# Mutating a minibinder against a C2H2-type domain-containing protein

Target, a C2H2-type domain-containing protein: MPEMSEWEKYKADPDGYSKSLADSRLGENNRPARPWDLINPHTEYVTKEEAAIRLDICKSCPELIQGLLQCKQCGCFMKAKTMIKHAECPLHKW

Starting binder: SAREFERLLRRLRRRASPKTRGAAERIADVFQGIYDGIANYDVSNRRKEMALAVLQEIVDALLVPGYHGLREAAAELLAMMRREFPPRQ

Co-folded model of the target and the binder:
């Protein structure tokens, strides 16, 4: 059964989609970080200091592709993912 | 250039309202990370295009009401990055 991608769902109703993600996050643990997470007013973010600590952990991990800071395990750009409170390292290093 | 990038990044931050300031700072940090990665490392055309595509998705995600000025500034910054980092021949 074909379904709209998450990006297509966001484009169709940005505010509604963002709110539905926030409403569901109490039971949601490990969804992949996406670009709209950076602007979702319903998403919780860590402090800049905490994000820097997470990123320093990633910078010591052999799974991190240097340069763009992309993790081989989840494929995320870790500069972005480390800011998101509900996000977790797939290797549980943070 | 790095000078032009920093000027446009500061302009992006100035486009934030009190409501959008957090988003503007998070977006600015991602732009900075990708800029530094492409500028300072030998990044393949494929990885460069993937990273610029993520920035394009961020720009497109700013369709939410109240983000128009921030979207315009982010789009301008992305356009500058595409000009500075064309695919290698």
């Amino acid at each position: 059964m074909p379904e709209m991608s998450e990006w297509e769902k966001y484009k169709a109703d940005p505010d509604g989609y963002s709110k539905s993600l926030a409403d569901s996050r109490l039971g949601e643990n490990n969804r992949p970080a996406r670009p709209w997470d950076l602007i979702n007013p319903h998403t919780e973010y860590v402090t800049k200091e905490e994000a820097a600590i997470r990123l320093d952990i990633c910078k010591s991990c052999p799974e991190l592709i240097q340069g763009l800071l992309q993790c081989k395990q989840c494929g995320c750009f870790m500069k972005a993912k480390t800011m998101i409170k509900h996000a977790e390292c797939p290797l549980h290093k943070w | 250039s790095a000078r032009e990038f920093e000027r446009l990044l500061r302009r992006l931050r100035r486009r934030a309202s009190p409501k959008t300031r957090g988003a503007a700072e998070r977006i600015a940090d991602v732009f900075q990370g990708i800029y530094d990665g492409i500028a300072n490392y030998d990044v393949s055309n494929r990885r460069k295009e993937m990273a610029l595509a993520v920035l394009q998705e961020i720009v497109d995600a700013l369709l939410v009401p109240g983000y128009h000025g921030l979207r315009e500034a982010a789009a301008e910054l992305l356009a500058m990055m595409r000009r500075e980092f064309p695919p290698r021949q």

All structures and binding effects here are computational predictions, with no experimental measurements behind them.

Mutant 1. I34V sharply decreases predicted affinity, and the starting design remains the running best. Binder I34, in helix 2, only grazes target L68, yet with valine there the complex can no longer be modelled reliably. So slight a contact does not explain the loss; the missing methylene may matter to the binder's own packing.

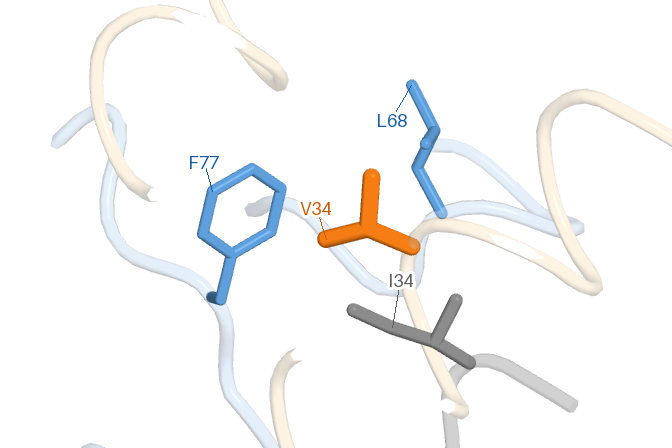
I34V with target L68 and F77, showing the old side chain in gray, the new one in orange and target residues in blue. Only one of the repeated predictions is pictured each time, with dashes for its possible hydrogen bonds; some don't hold up in repeat predictions, and the text doesn't count them.

Mutant 2. P65R is expected to enhance affinity and becomes the running best. The proline in binder helix 3 makes no lasting contact, whereas arginine lies against target P14, I39 and P41 and forms a salt bridge with target D15. Its long stem and charged tip appear to suit a nonpolar patch with an acid beside it. Binder A61 and V64 also gain contact with target W7, while binder Y67 loses its packing against target I39.

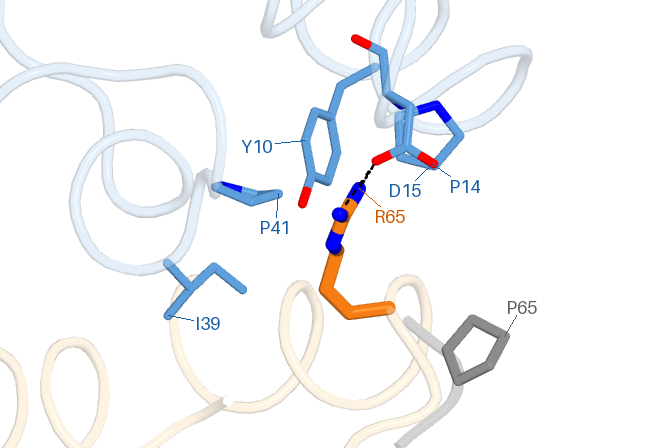
P65R with target Y10, P14, D15, I39 and P41, the old binder laid onto the new pose.

Mutant 3. With R47K/M50L, predicted affinity decreases steeply. In binder helix 3, R47 rests on target I65 and hydrogen-bonds to target Q70, but the shorter lysine only skims them. Leucine also loses M50's faint contact with target Q70 and F77. The lost hydrogen bond is a plausible cause, though the two mutations cannot be separated.

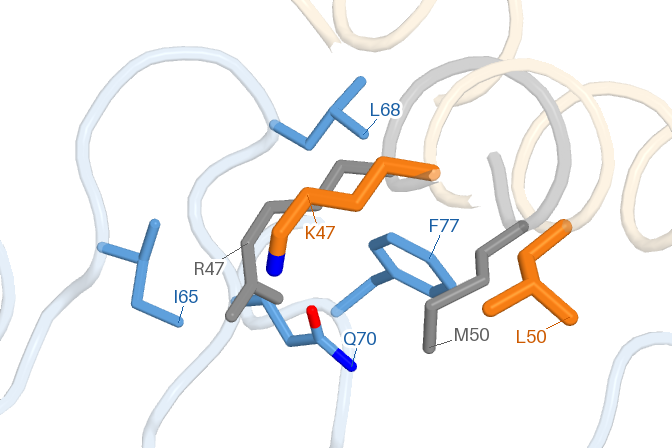
R47K/M50L with target I65, L68, Q70 and F77.

Mutant 4. A51L is expected to reduce affinity greatly. Binder A51, in helix 3, sits against target L68 and F77, and leucine leaves no trustworthy binding pose. It matches their hydrophobic character but probably needs more room than they allow.

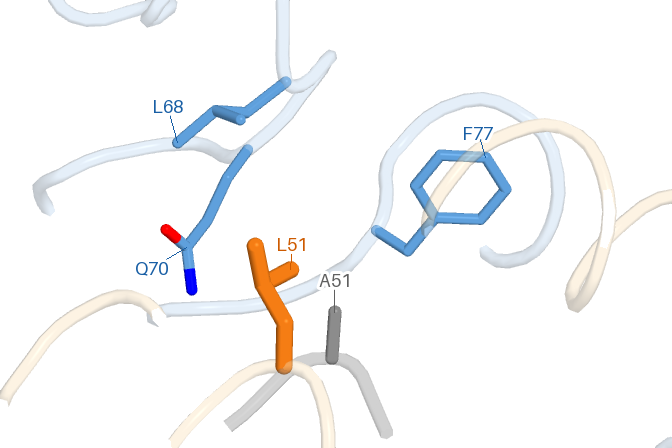
A51L with target L68, Q70 and F77.

Mutant 5. A51I also brings a large decrease in predicted affinity. Alanine's fit against target L68 and F77 again gives way to an uncertain pose. Moving the branch closer to the backbone does not help, which suggests that bulk is the problem.

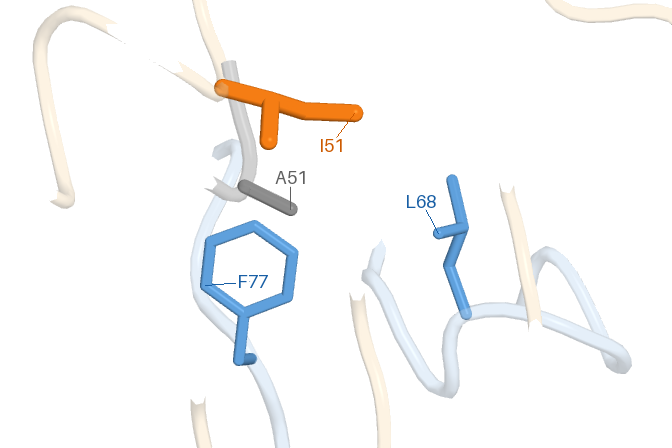
A51I with target L68 and F77.

Mutant 6. Predicted affinity decreases sharply for I27W/D60M. Binder I27, in helix 2, contacts target I39, and binder D60, in helix 3, lies against target W7; the mutant has no dependable placement on the target. Tryptophan may crowd the helices, or losing the aspartate may be costly, but neither mutation is tested alone.

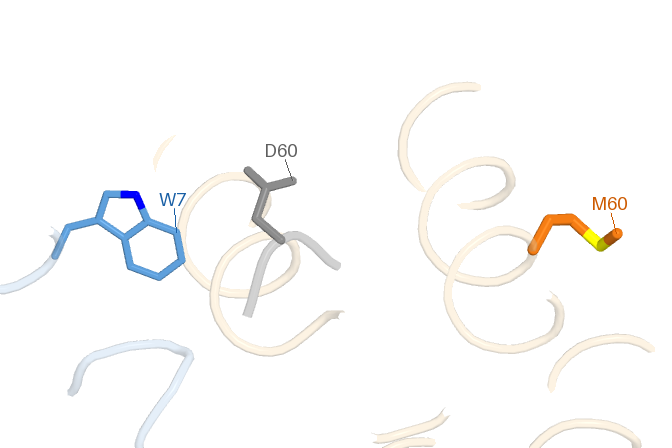
D60M with target W7, the mutant laid onto the earlier design's pose.

Mutant 7. G33S increases predicted affinity and joins P65R in the running best. Glycine in binder helix 2 scarcely reaches target G67, while serine packs against target K79. Binder R26 gains a hydrogen bond to target Y45 and binder V54 meets target P35, although binder V30 loses target L38. A small side chain may fill a gap here while making the helix less flexible.

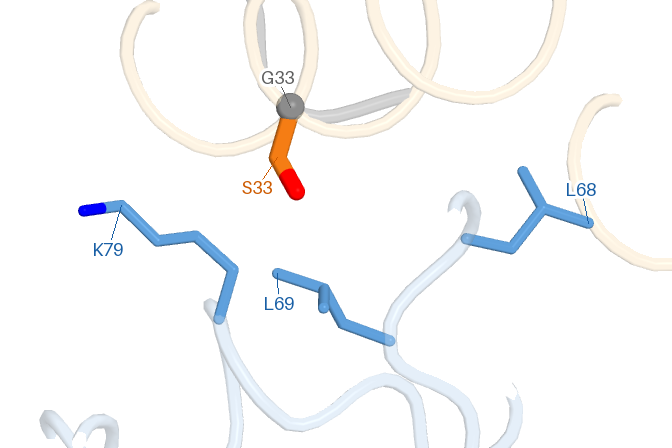
G33S with target L68, L69 and K79.

Mutant 8. A61V leaves predicted affinity about the same and is not kept. In binder helix 3, valine retains alanine's contacts with target W7, W36 and I39 and adds target Y10 and P35. Other contacts come and go, with the R26 hydrogen bond to target Y45 among the losses, so the gains may simply be offset.

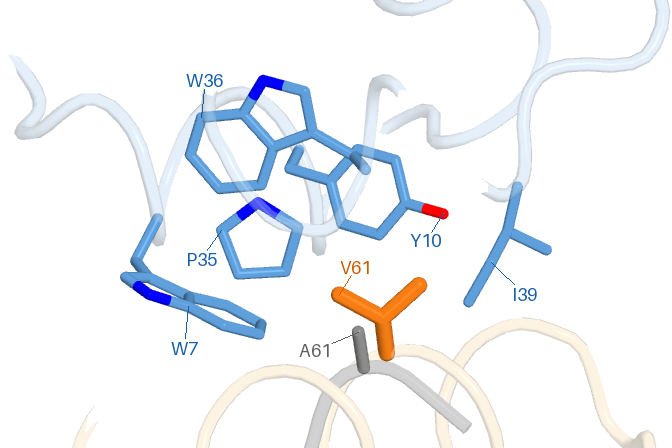
A61V with target W7, Y10, P35, W36 and I39.

Mutant 9. V64Q is expected to have little effect on affinity. Binder V64, in helix 3, touches target W7, Y10 and K11, and glutamine keeps only K11. Those aromatic contacts seem dispensable, but with nothing gained, valine stays.

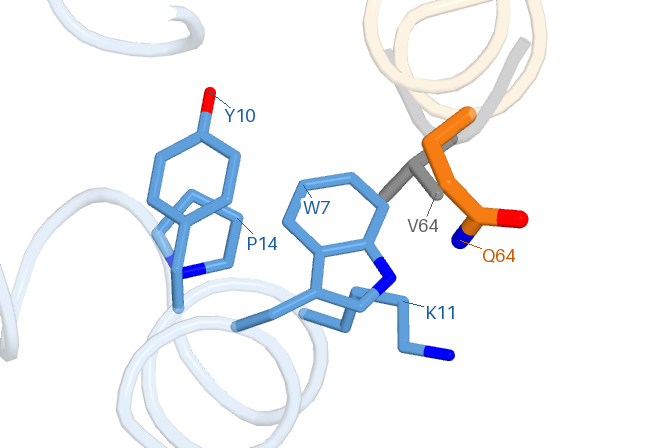
V64Q with target W7, Y10, K11 and P14.

Mutant 10. K48R/V54F is expected to enhance affinity, and both helix 3 mutations enter the running best. Binder K48 has no persistent contact, and arginine just brushes target L68. Phenylalanine keeps V54's contacts with target P35 and F77 and extends to target R34 and A80. Elsewhere, binder D29 gains a salt bridge with the target's own K48, while binder R26 loses its hydrogen bond to target Y45. The ring's broader coverage is the likelier source of the improvement, though no mutant isolates it.

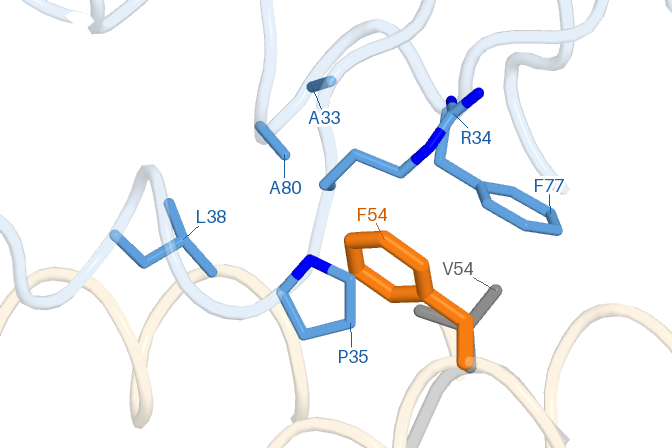
V54F with target A33, R34, P35, L38, F77 and A80.

Mutant 11. A51M decreases predicted affinity. Methionine holds on to target L68 but loses alanine's contact with target F77, and binder V30, V43 and R47 lose their packing against target A80, L68 and I65, respectively. Even a flexible chain appears to push the surfaces apart at this position.

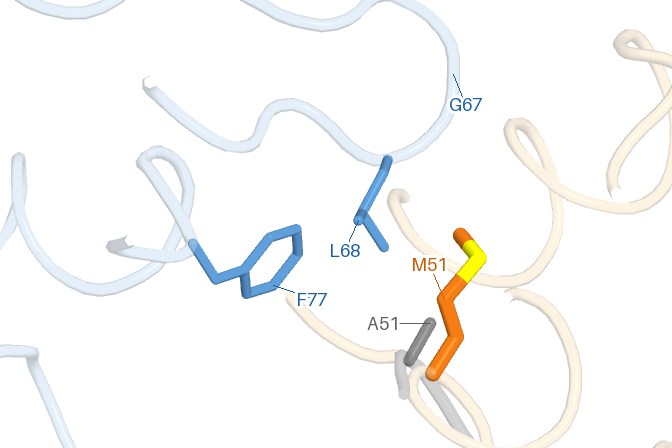
A51M with target G67, L68 and F77.

Mutant 12. Predicted affinity is essentially unchanged by E25V, which is set aside. Binder E25, in helix 2, forms a salt bridge with target K48, a residue that valine hardly reaches. Binder D29 pairs with the same lysine, which may make the glutamate redundant.

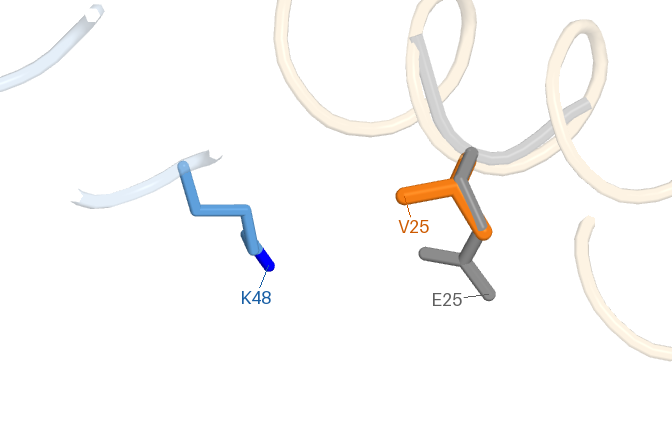
E25V with target K48.

Mutant 13. A51G is neutral for predicted affinity, and alanine is retained. Without the methyl group, the binder makes only glancing contact here with target L68 and F77. Taken with the three larger replacements, this suggests that staying small matters more than the packing alanine provides.

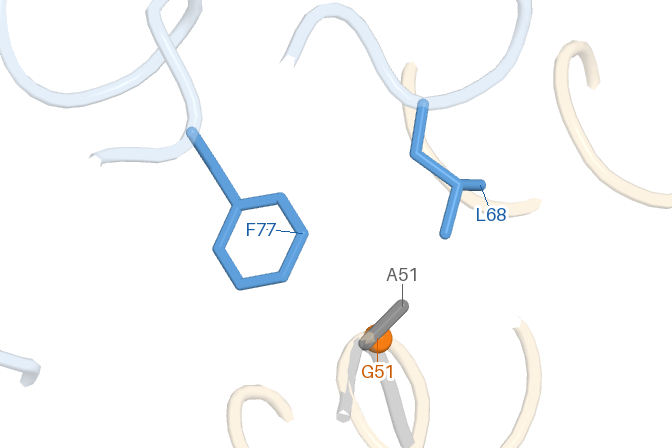
A51G with target L68 and F77.

Mutant 14. Y41E makes no clear difference to predicted affinity and is dropped. In the loop between binder helices 2 and 3, tyrosine lies on target Q66 and G67, and glutamate keeps only G67. Binder R47 also loses its hydrogen bond to target Q70, and binder F54 its contact with target R34. The aromatic ring seems optional, and that hydrogen bond now looks a weaker explanation for mutant 3.

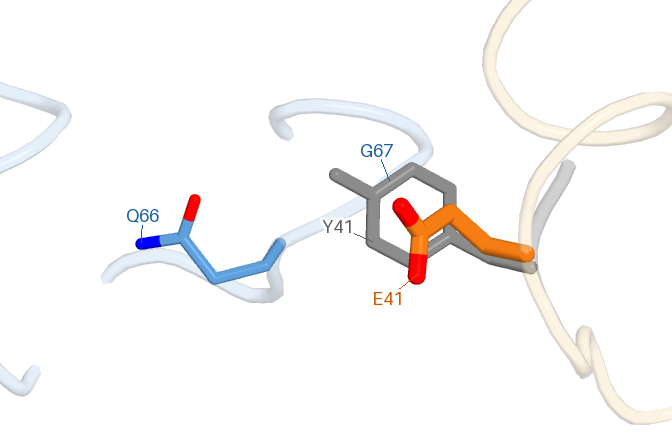
Y41E with target Q66 and G67.

Mutant 15. R47K/F54E is expected to reduce affinity. This time lysine keeps the hydrogen bond to target Q70 but loses R47's packing against target I65. Glutamate still meets target P35 and F77 but gives up F54's contacts with target R34 and A80, and the salt bridge between binder D29 and target K48 disappears. A carboxylate is probably a poor match for this largely nonpolar patch, although R47K may share the cost.

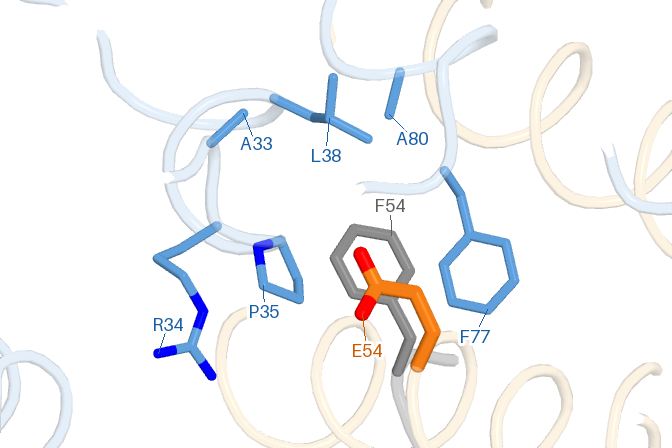
F54E with target A33, R34, P35, L38, F77 and A80.

Mutant 16. With V43I, predicted affinity holds steady, so the running best is unchanged. Both side chains reach target L68 from the binder loop, and the extra carbon finds no new partner. A salt bridge appears between binder E57 and target R34 without evident benefit.

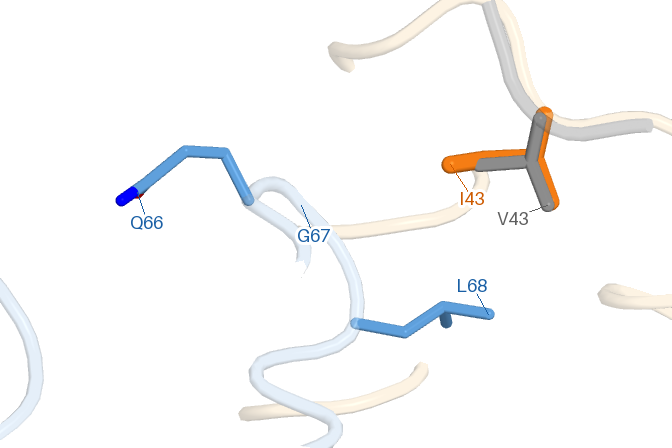
V43I with target Q66, G67 and L68.

Mutant 17. Predicted affinity decreases with R65P, which reverses mutant 2. In the running best, binder R65 lies against target Y10 and P41 and pairs with target D15; proline keeps none of this. Binder V30, F54 and V64 also lose contacts. Arginine is thus favored in both backgrounds, probably for its reach and charge and perhaps for its better fit in a helix.

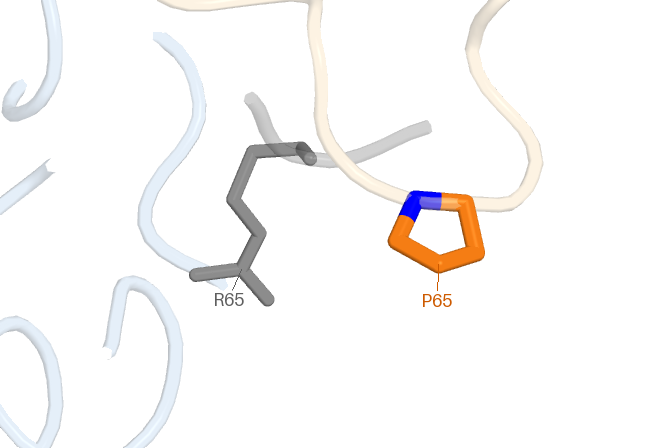
R65P, with the old binder laid onto the new pose and no target residue close enough to be drawn.

The best design overall is mutant 10, carrying G33S/K48R/V54F/P65R. Its interface is modelled with confidence, and its predicted affinity is far above that of the starting binder.

Final binder: SAREFERLLRRLRRRASPKTRGAAERIADVFQSIYDGIANYDVSNRRREMALAFLQEIVDALLVRGYHGLREAAAELLAMMRREFPPRQ

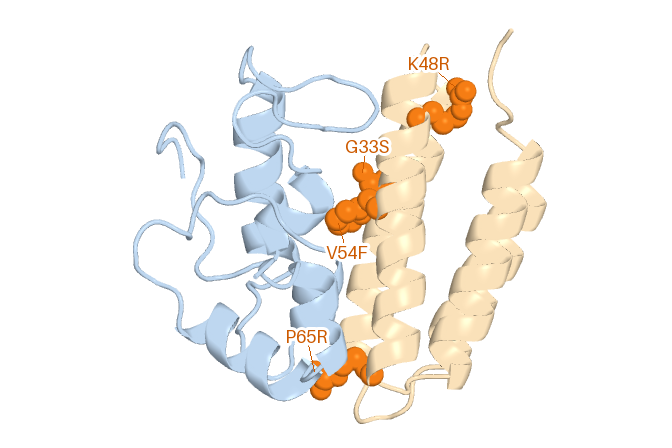
The whole final complex, with the target in pale blue, the binder in pale orange and side chains that differ from the start as orange spheres.

For this target, the predictions favor a largely hydrophobic face on binder helices 2 and 3, bordered by polar contacts. Binder A23, I27 and L62 meet target I39, and binder V30 and I58 meet target L38, though none of these is mutated alone. The clearest preferences are arginine at binder position 65, beside target D15, and serine over glycine at position 33, against target K79. Position 51 should stay as small as alanine or glycine opposite target L68 and F77. On evidence from paired mutations only, the predictions also favor phenylalanine at binder position 54, across target P35, F77 and A80, and arginine at position 47, against target I65 and Q70, with R48 carried alongside F54.

Binder positions 25, 41, 43, 61 and 64 each tolerate the one replacement tried, and extra contacts do not by themselves raise predicted affinity. The changes to avoid are bulk at position 51, proline at 65, valine in place of I34, and the pairs I27W/D60M, R47K/M50L and R47K/F54E.